# Fitting a minibinder to a YkgJ family cysteine cluster protein

The target, a YkgJ family cysteine cluster protein from a Planctomycetota bacterium, poses a problem of mixed chemistry. Its site combines exposed backbone, aromatic rings and charged side chains, so a binder must cover nonpolar surface while replacing the hydrogen bonds that polar groups make with water.

Target sequence: MNAPSPWFAAGLKFTCTQCGNCCTGAAGFTWLSEDEADALAAHLGLDGEAFRMRYTRLVWRDGQQKRTLIEKPGGDCVFFARGTGCTVYGQRPKQCRTWPFWGRIVASREDWHDSARECPGMNRGALHAADHIARTAADDGL

Starting binder sequence: RSKMEREFENPADQRIDQIFRALLYILLQLGDEADDAGDAARAKIYEDAKLEVNELYNEFQAQ

In silico complex, binder last:
């Protein structure tokens, strides 16, 4: 049985310009799996429990407990620093690594265009194939 | 990196949310300073306070 072709069947262009927009601004959630928390702790040279207690909090959401990074008071990610950007770039959680190919952003042409207003790397750079986009969106970390 | 942005119904809720974020960030910084000084008892105090603040934050967000 053939699935319908997605609206992005020809692929979508994207390259990260490291503009910082996704790490700053409005308050939000940056979800972590427990494996991702362990990887960040190891990268920072911290015990896994110390990392969790210090840099994360548990939130009841959608009928389950989920782990998120804490934020600076203005809403910036705790790991964002002016002049540097993301200080843990190589160990970014899946949610951050998969942007902009999230299920909700590629759900429609309109959703893609809305996000592109705030991300200068969308519609630029390398062409990402539709099957890659679909696989990424199915496991985006959200 | 992008976040799942939160929306607020009114400015008062936006302000209260900012206060909770500030409290958690301050407790992170105090915990770091305690760890740097080798003061595990003080670090524990800040970690316990953070858990209590987070419980209130979750209650606020559930409203």
């Amino acid at each position: 049985m053939n699935a319908p072709s997605p609206w992005f069947a020809a692929g979508l262009k994207f390259t990260c310009t490291q503009c910082g927009n996704c790490c700053t601004g409005a308050a939000g959630f940056t979800w972590l799996s427990e494996d991702e928390a362990d990887a960040l702790a190891a990268h920072l040279g911290l015990d896994g429990e110390a990392f969790r207690m210090r840099y994360t909090r548990l939130v009841w959401r959608d009928g389950q407990q989920k782990r998120t990074l804490i934020e600076k008071p203005g809403g910036d990610c705790v790991f964002f620093a002016r002049g540097t950007g993301c200080t843990v770039y190589g160990q970014r959680p899946k949610q951050c690594r998969t942007w902009p190919f999230w299920g909700r952003i590629v759900a429609s042409r309109e959703d893609w265009h809305d996000s592109a207003r705030e991300c200068p790397g969308m519609n630029r750079g390398a062409l990402h194939a539709a099957d890659h986009i679909a696989r990424t969106a199915a496991d985006d970390g959200l | 990196r992008s976040k799942m942005e939160r929306e607020f119904e009114n400015p008062a809720d936006q302000r209260i949310d900012q206060i909770f974020r500030a409290l958690l960030y301050i407790l992170l910084q105090l915990g770091d300073e305690a760890d740097d000084a080798g003061d595990a008892a003080r670090a524990k105090i800040y970690e316990d306070a953070k858990l209590e603040v987070n419980e209130l934050y979750n209650e606020f967000q559930a409203q």

The 63-residue binder meets the target with an N-terminal loop and two helices. All structures and binding changes here come from computation, not experiment. Each mutant is built on, and compared with, the best design so far. Target residues are always identified as such, and all others are the binder's.

## 1. D35->S/K50->P

D35->S/K50->P ranks far worse. Originally, D35 forms a salt bridge with target R54, while K50 hydrogen-bonds to the backbone of target M53 and T56. The mutant cannot be placed reliably, so its contacts are unknown. Serine removes a charge and proline may distort the second helix, but their effects cannot be separated.

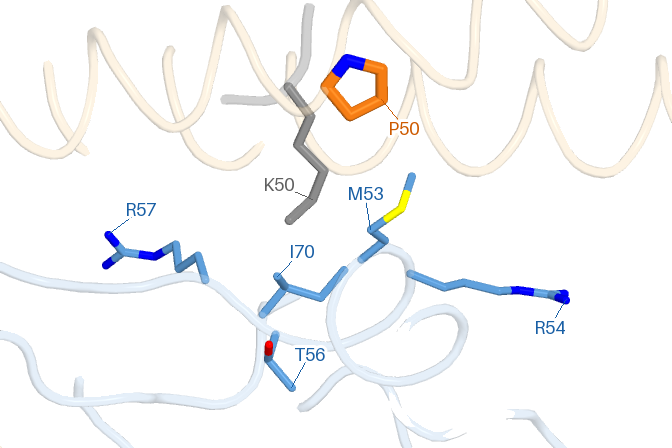
K50->P near target M53, R54, T56 and I70, with the old side chain gray, the new one orange and target residues blue. Each close-up shows one of several predicted models, with close polar atoms joined by dashes; the discussion ignores those that don't recur across predictions.

## 2. S2->G

S2->G is predicted to stabilize the complex. Serine rests against target C22, W99 and W102. Glycine gives up that packing, keeps the backbone hydrogen bond to target Q95 and adds a backbone-to-backbone bond with target C22. Its flexibility may let the loop settle more closely. This becomes the best design so far.

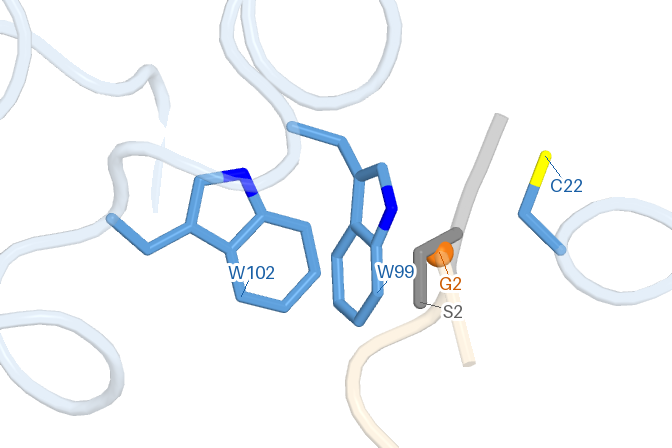
S2->G beside target C22, W99 and W102.

## 3. R21->M/Y57->S

The R21->M/Y57->S mutant ranks worse. In the first helix, R21 hydrogen-bonds to the backbone of target P73; methionine can only make nonpolar contact, here with target R57, I70 and E71. In the second helix, S57 trades tyrosine's packing against target R57 for a hydrogen bond. The loop also loses backbone hydrogen bonds to target A26 and A27. Either mutation could be responsible.

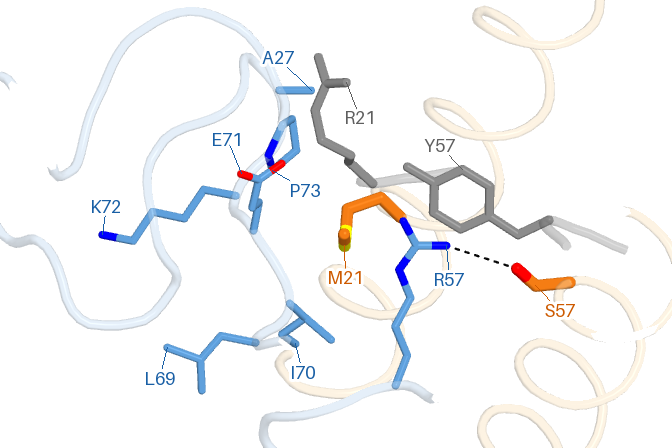
R21->M/Y57->S with target A27, R57, E71 and P73.

## 4. M4->I

M4->I is predicted to destabilize the complex. Both residues pair their backbone with target F29, but methionine leans against target F29 and W31, whereas isoleucine contacts target W102 and L142. The branched side chain may fit this arrangement less well, though the contacts give no clear reason.

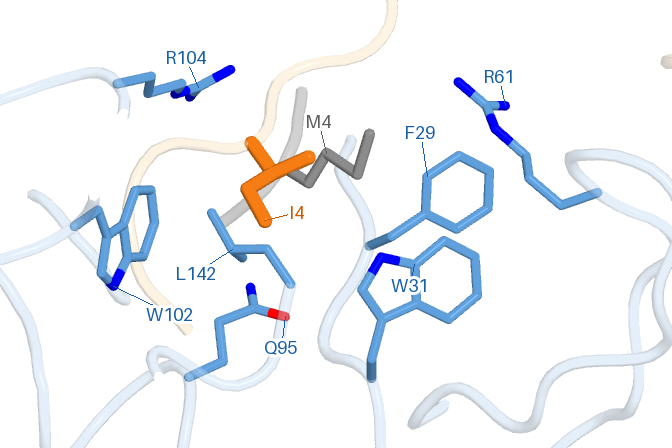
M4->I among target F29, W31, W102 and L142.

## 5. R21->M/N54->H

With R21->M/N54->H, the design ranks worse. M21 lies against target R57, leaving arginine's partners, target A27, E71 and P73. H54 replaces asparagine's hydrogen bonds to target R57 and L58 with one to the backbone of target M53. The loop loses backbone pairing with target C22 and A27. Suspicion falls on position 21, but this mutant does not isolate it.

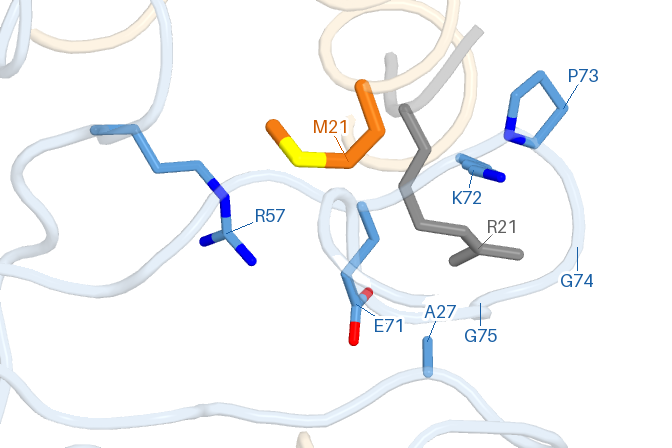
R21->M near target A27, R57, E71 and P73.

## 6. R21->L

R21->L alone is predicted to destabilize the complex greatly. Leucine still contacts target E71 but loses target A27 and P73, including the hydrogen bond. Together with the methionine mutants, this suggests that the position needs arginine's reach and polar tip.

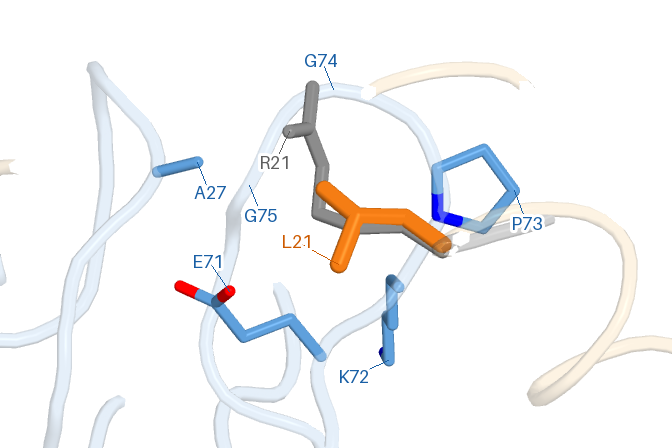
R21->L beside target A27, E71 and P73.

## 7. K3->Y/M4->K

K3->Y/M4->K ranks far worse. K3 makes a salt bridge with target E71 and hydrogen bonds to the backbone of target A26 and G75; tyrosine instead sits against target C22 and W102. K4 only grazes the surface and loses the backbone pairing with target F29. Neighboring G2 loses its hydrogen bonds too, suggesting that the whole loop is displaced.

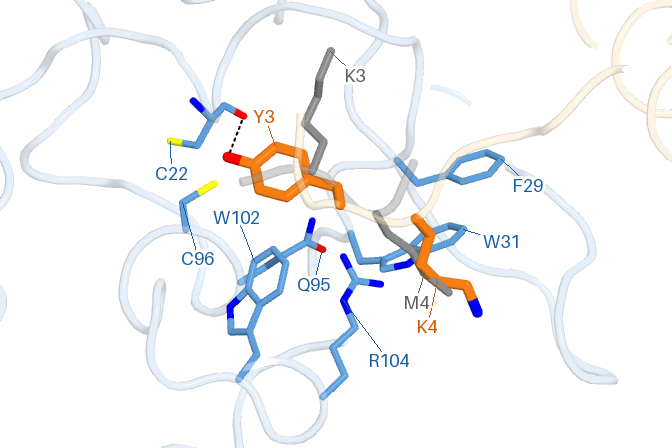
K3->Y/M4->K near target C22, F29, W31 and W102.

## 8. R6->I

The predicted effect of R6->I is to destabilize the complex. Isoleucine keeps the backbone bond to target A27 and the packing along target A27, G28 and F29. It loses arginine's salt bridge with target E71 and hydrogen bond to target G28. Nonpolar contact alone seems insufficient, even though a like-charge encounter with target R57 disappears.

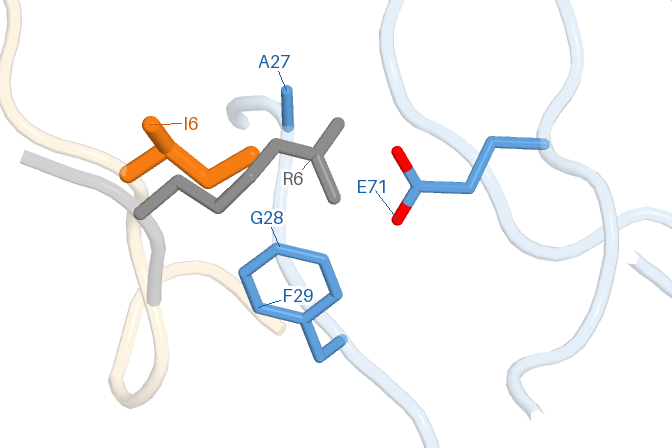
R6->I with target A27, G28, F29 and E71.

## 9. D35->S/Y57->D

Combining D35->S/Y57->D gives a mutant that ranks worse. S35 loses the salt bridge to target R54, while D57 gains one with target R57 in place of tyrosine's packing. R6 also loses hydrogen bonds to target A27 and G28. A new ion pair need not repay such losses, since charged groups must shed water to meet.

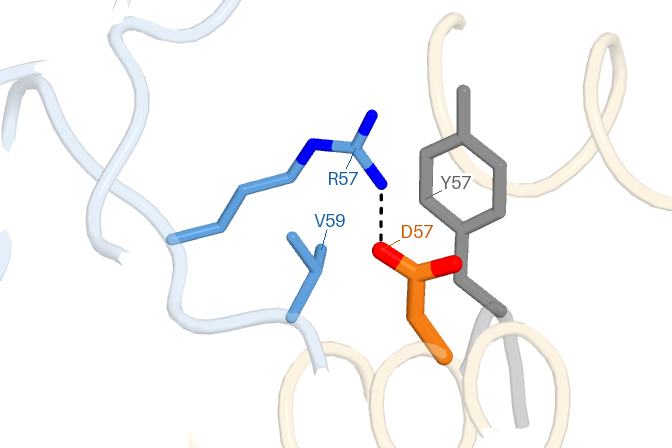
Y57->D beside target R57 and V59.

## 10. R6->Y/N58->F/Q61->S

R6->Y/N58->F/Q61->S is predicted to stabilize the complex. Y6 loses the salt bridge with target E71, which R21 picks up, but still covers target A27 to F29. It also hydrogen-bonds to target R57, where arginine brought like charges together.

Near the second helix's end, N58 and Q61 give up hydrogen bonds to target R57. F58 instead nestles against target L58, V59, W60 and Q65, while S61 contacts target V59 and bonds to the backbone of target W60. Covering this largely nonpolar patch plausibly helps, but the credit cannot be divided. All three mutations are carried forward.

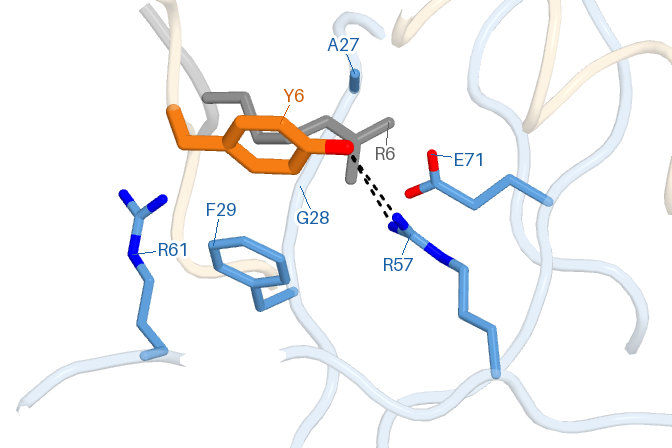
R6->Y with target A27, G28, F29, R57 and E71.

## 11. E5->P/Y6->E

E5->P/Y6->E ranks worse. Position 5 only brushes the target, before and after. E6 retains contact with target F29 but loses tyrosine's packing against target A27 and G28 and its hydrogen bond to target R57. G2 loses its pairing with target C22. Reduced coverage or a stiffer loop could be the cause.

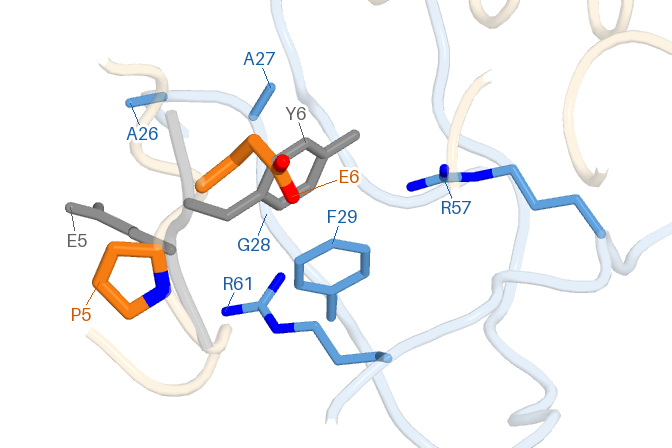
E5->P/Y6->E near target A26, A27, G28, F29 and R57.

## 12. D32->M/A62->S

The pair D32->M/A62->S is predicted to destabilize the complex. M32 gives up a salt bridge with target R54 for a glancing contact with target Y55, although D35 now pairs with that arginine. S62 sits against target W60 as alanine does. The contacts do not clearly explain the decline.

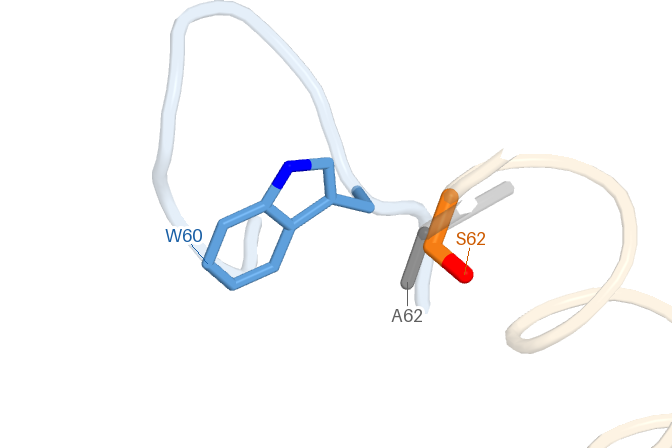
A62->S beside target W60.

## 13. M4->I/G31->I

M4->I/G31->I ranks better and becomes the best design so far. I4 keeps methionine's contacts with target F29 and L142 and adds target W102. I31 lightly touches target M53 and R54, where glycine has no steady contact. Target R54 exchanges its salt bridge with D32 for bridges with D35 and E47.

Replacing glycine may steady the first helix. Yet although M4->I ranks worse alone in mutant 4, the surrounding sequence has since changed, so the gain cannot be assigned to G31->I.

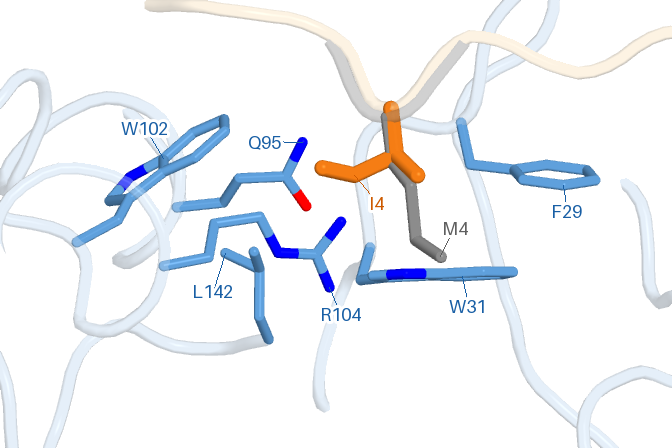
M4->I among target F29, W31, W102 and L142.

## 14. Y6->E/N54->S

Y6->E/N54->S is predicted to destabilize the complex. Glutamate again contacts only target F29, losing tyrosine's hydrogen bonds to target A27 and R57. S54 loses asparagine's bond to the backbone of target M53, perhaps because it is too short. Either loss could matter.

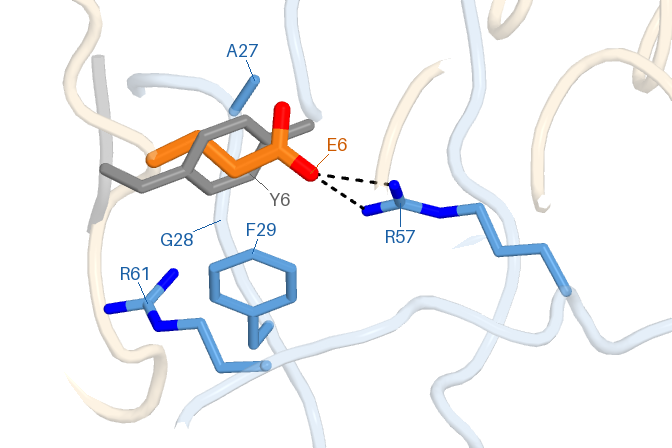
Y6->E with target A27, G28, F29 and R57.

## 15. D35->E

D35->E ranks about the same and is not carried forward. Both acids form a salt bridge with target R54, suggesting that this position tolerates extra length when the charge is kept.

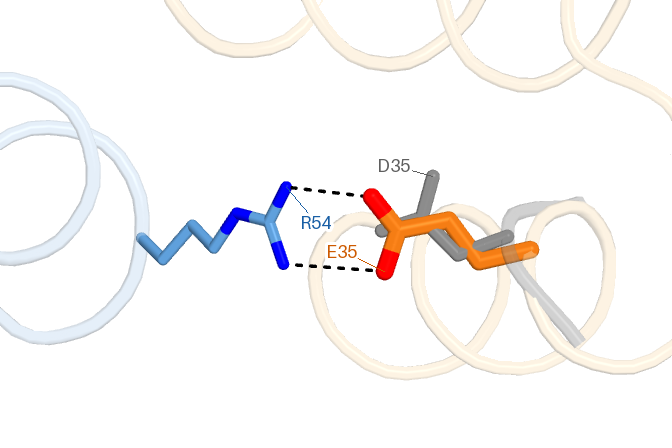
D35->E beside target R54.

## 16. Y6->T/Y25->M/N54->S

The triple mutant Y6->T/Y25->M/N54->S ranks far worse. T6 keeps the backbone bond to target A27 but loses the hydrogen bond to target R57, and S54 again makes no steady contact. M25 meets the same residues as tyrosine, target K72, P73 and V78, though a flexible chain may cover them less well than a ring. No single cause stands out.

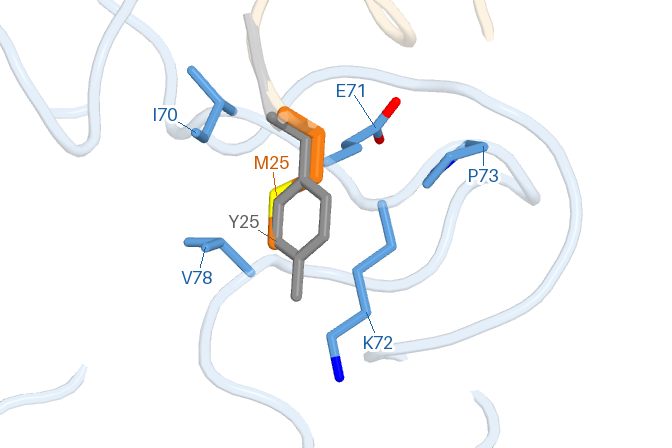
Y25->M near target K72, P73 and V78.

## 17. R21->K/F58->L

Although conservative, R21->K/F58->L is predicted to destabilize the complex. K21 keeps the salt bridge with target E71 but loses contact with target A27. The binder's L58 touches the same target residues as phenylalanine, with a smaller surface. Y6 also loses its hydrogen bond to target R57. Shape may matter even where charge and hydrophobicity are preserved.

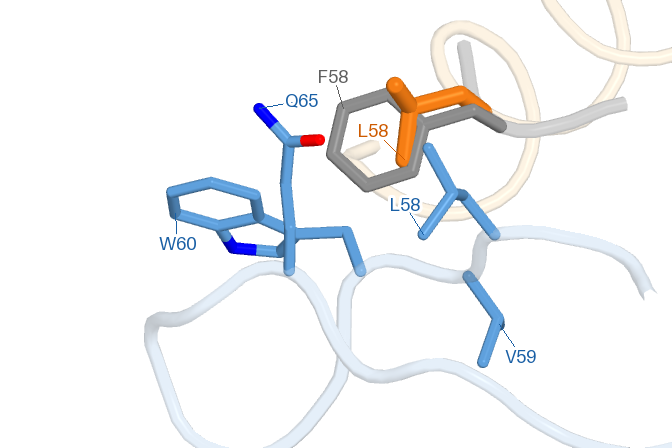
F58->L against target L58, V59, W60 and Q65.

## What this target wants from a binder

The best design overall is mutant 13, which carries S2->G/M4->I/R6->Y/G31->I/N58->F/Q61->S. It ranks far better than the start, and its interface is confidently predicted.

Final binder sequence: RGKIEYEFENPADQRIDQIFRALLYILLQLIDEADDAGDAARAKIYEDAKLEVNELYFEFSAQ

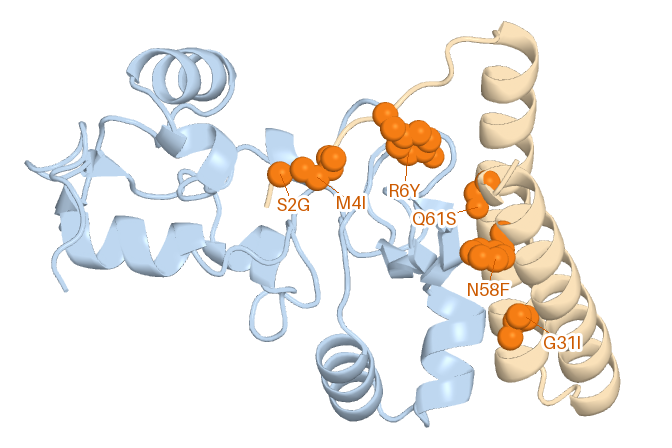
The final complex, with the target pale blue, the binder pale orange and side chains that differ from the start as orange spheres.

In the loop, the predictions favor glycine at position 2, lysine at 3 facing target E71, and a hydrophobic residue at 4 whose backbone pairs with target F29. At 6, they favor a long side chain that covers target A27 to F29 and offers a polar tip, as tyrosine does.

Along the helices, they favor arginine at 21 near target E71, tyrosine at 25 against target P73, and an acid at 35 for target R54. The best design also has isoleucine at 31, K50 and N54 bonding to the backbone of target M53, Y57 against target R57, and F58 and S61 beside target V59 and W60. Most of these preferences rest on combined mutations and remain tentative.

The predictions most clearly argue against leucine at 21 and isoleucine at 6. Less directly, they discourage proline at 50, a charge at 4, glutamate or threonine at 6, and changes that pull the loop away from the target's backbone.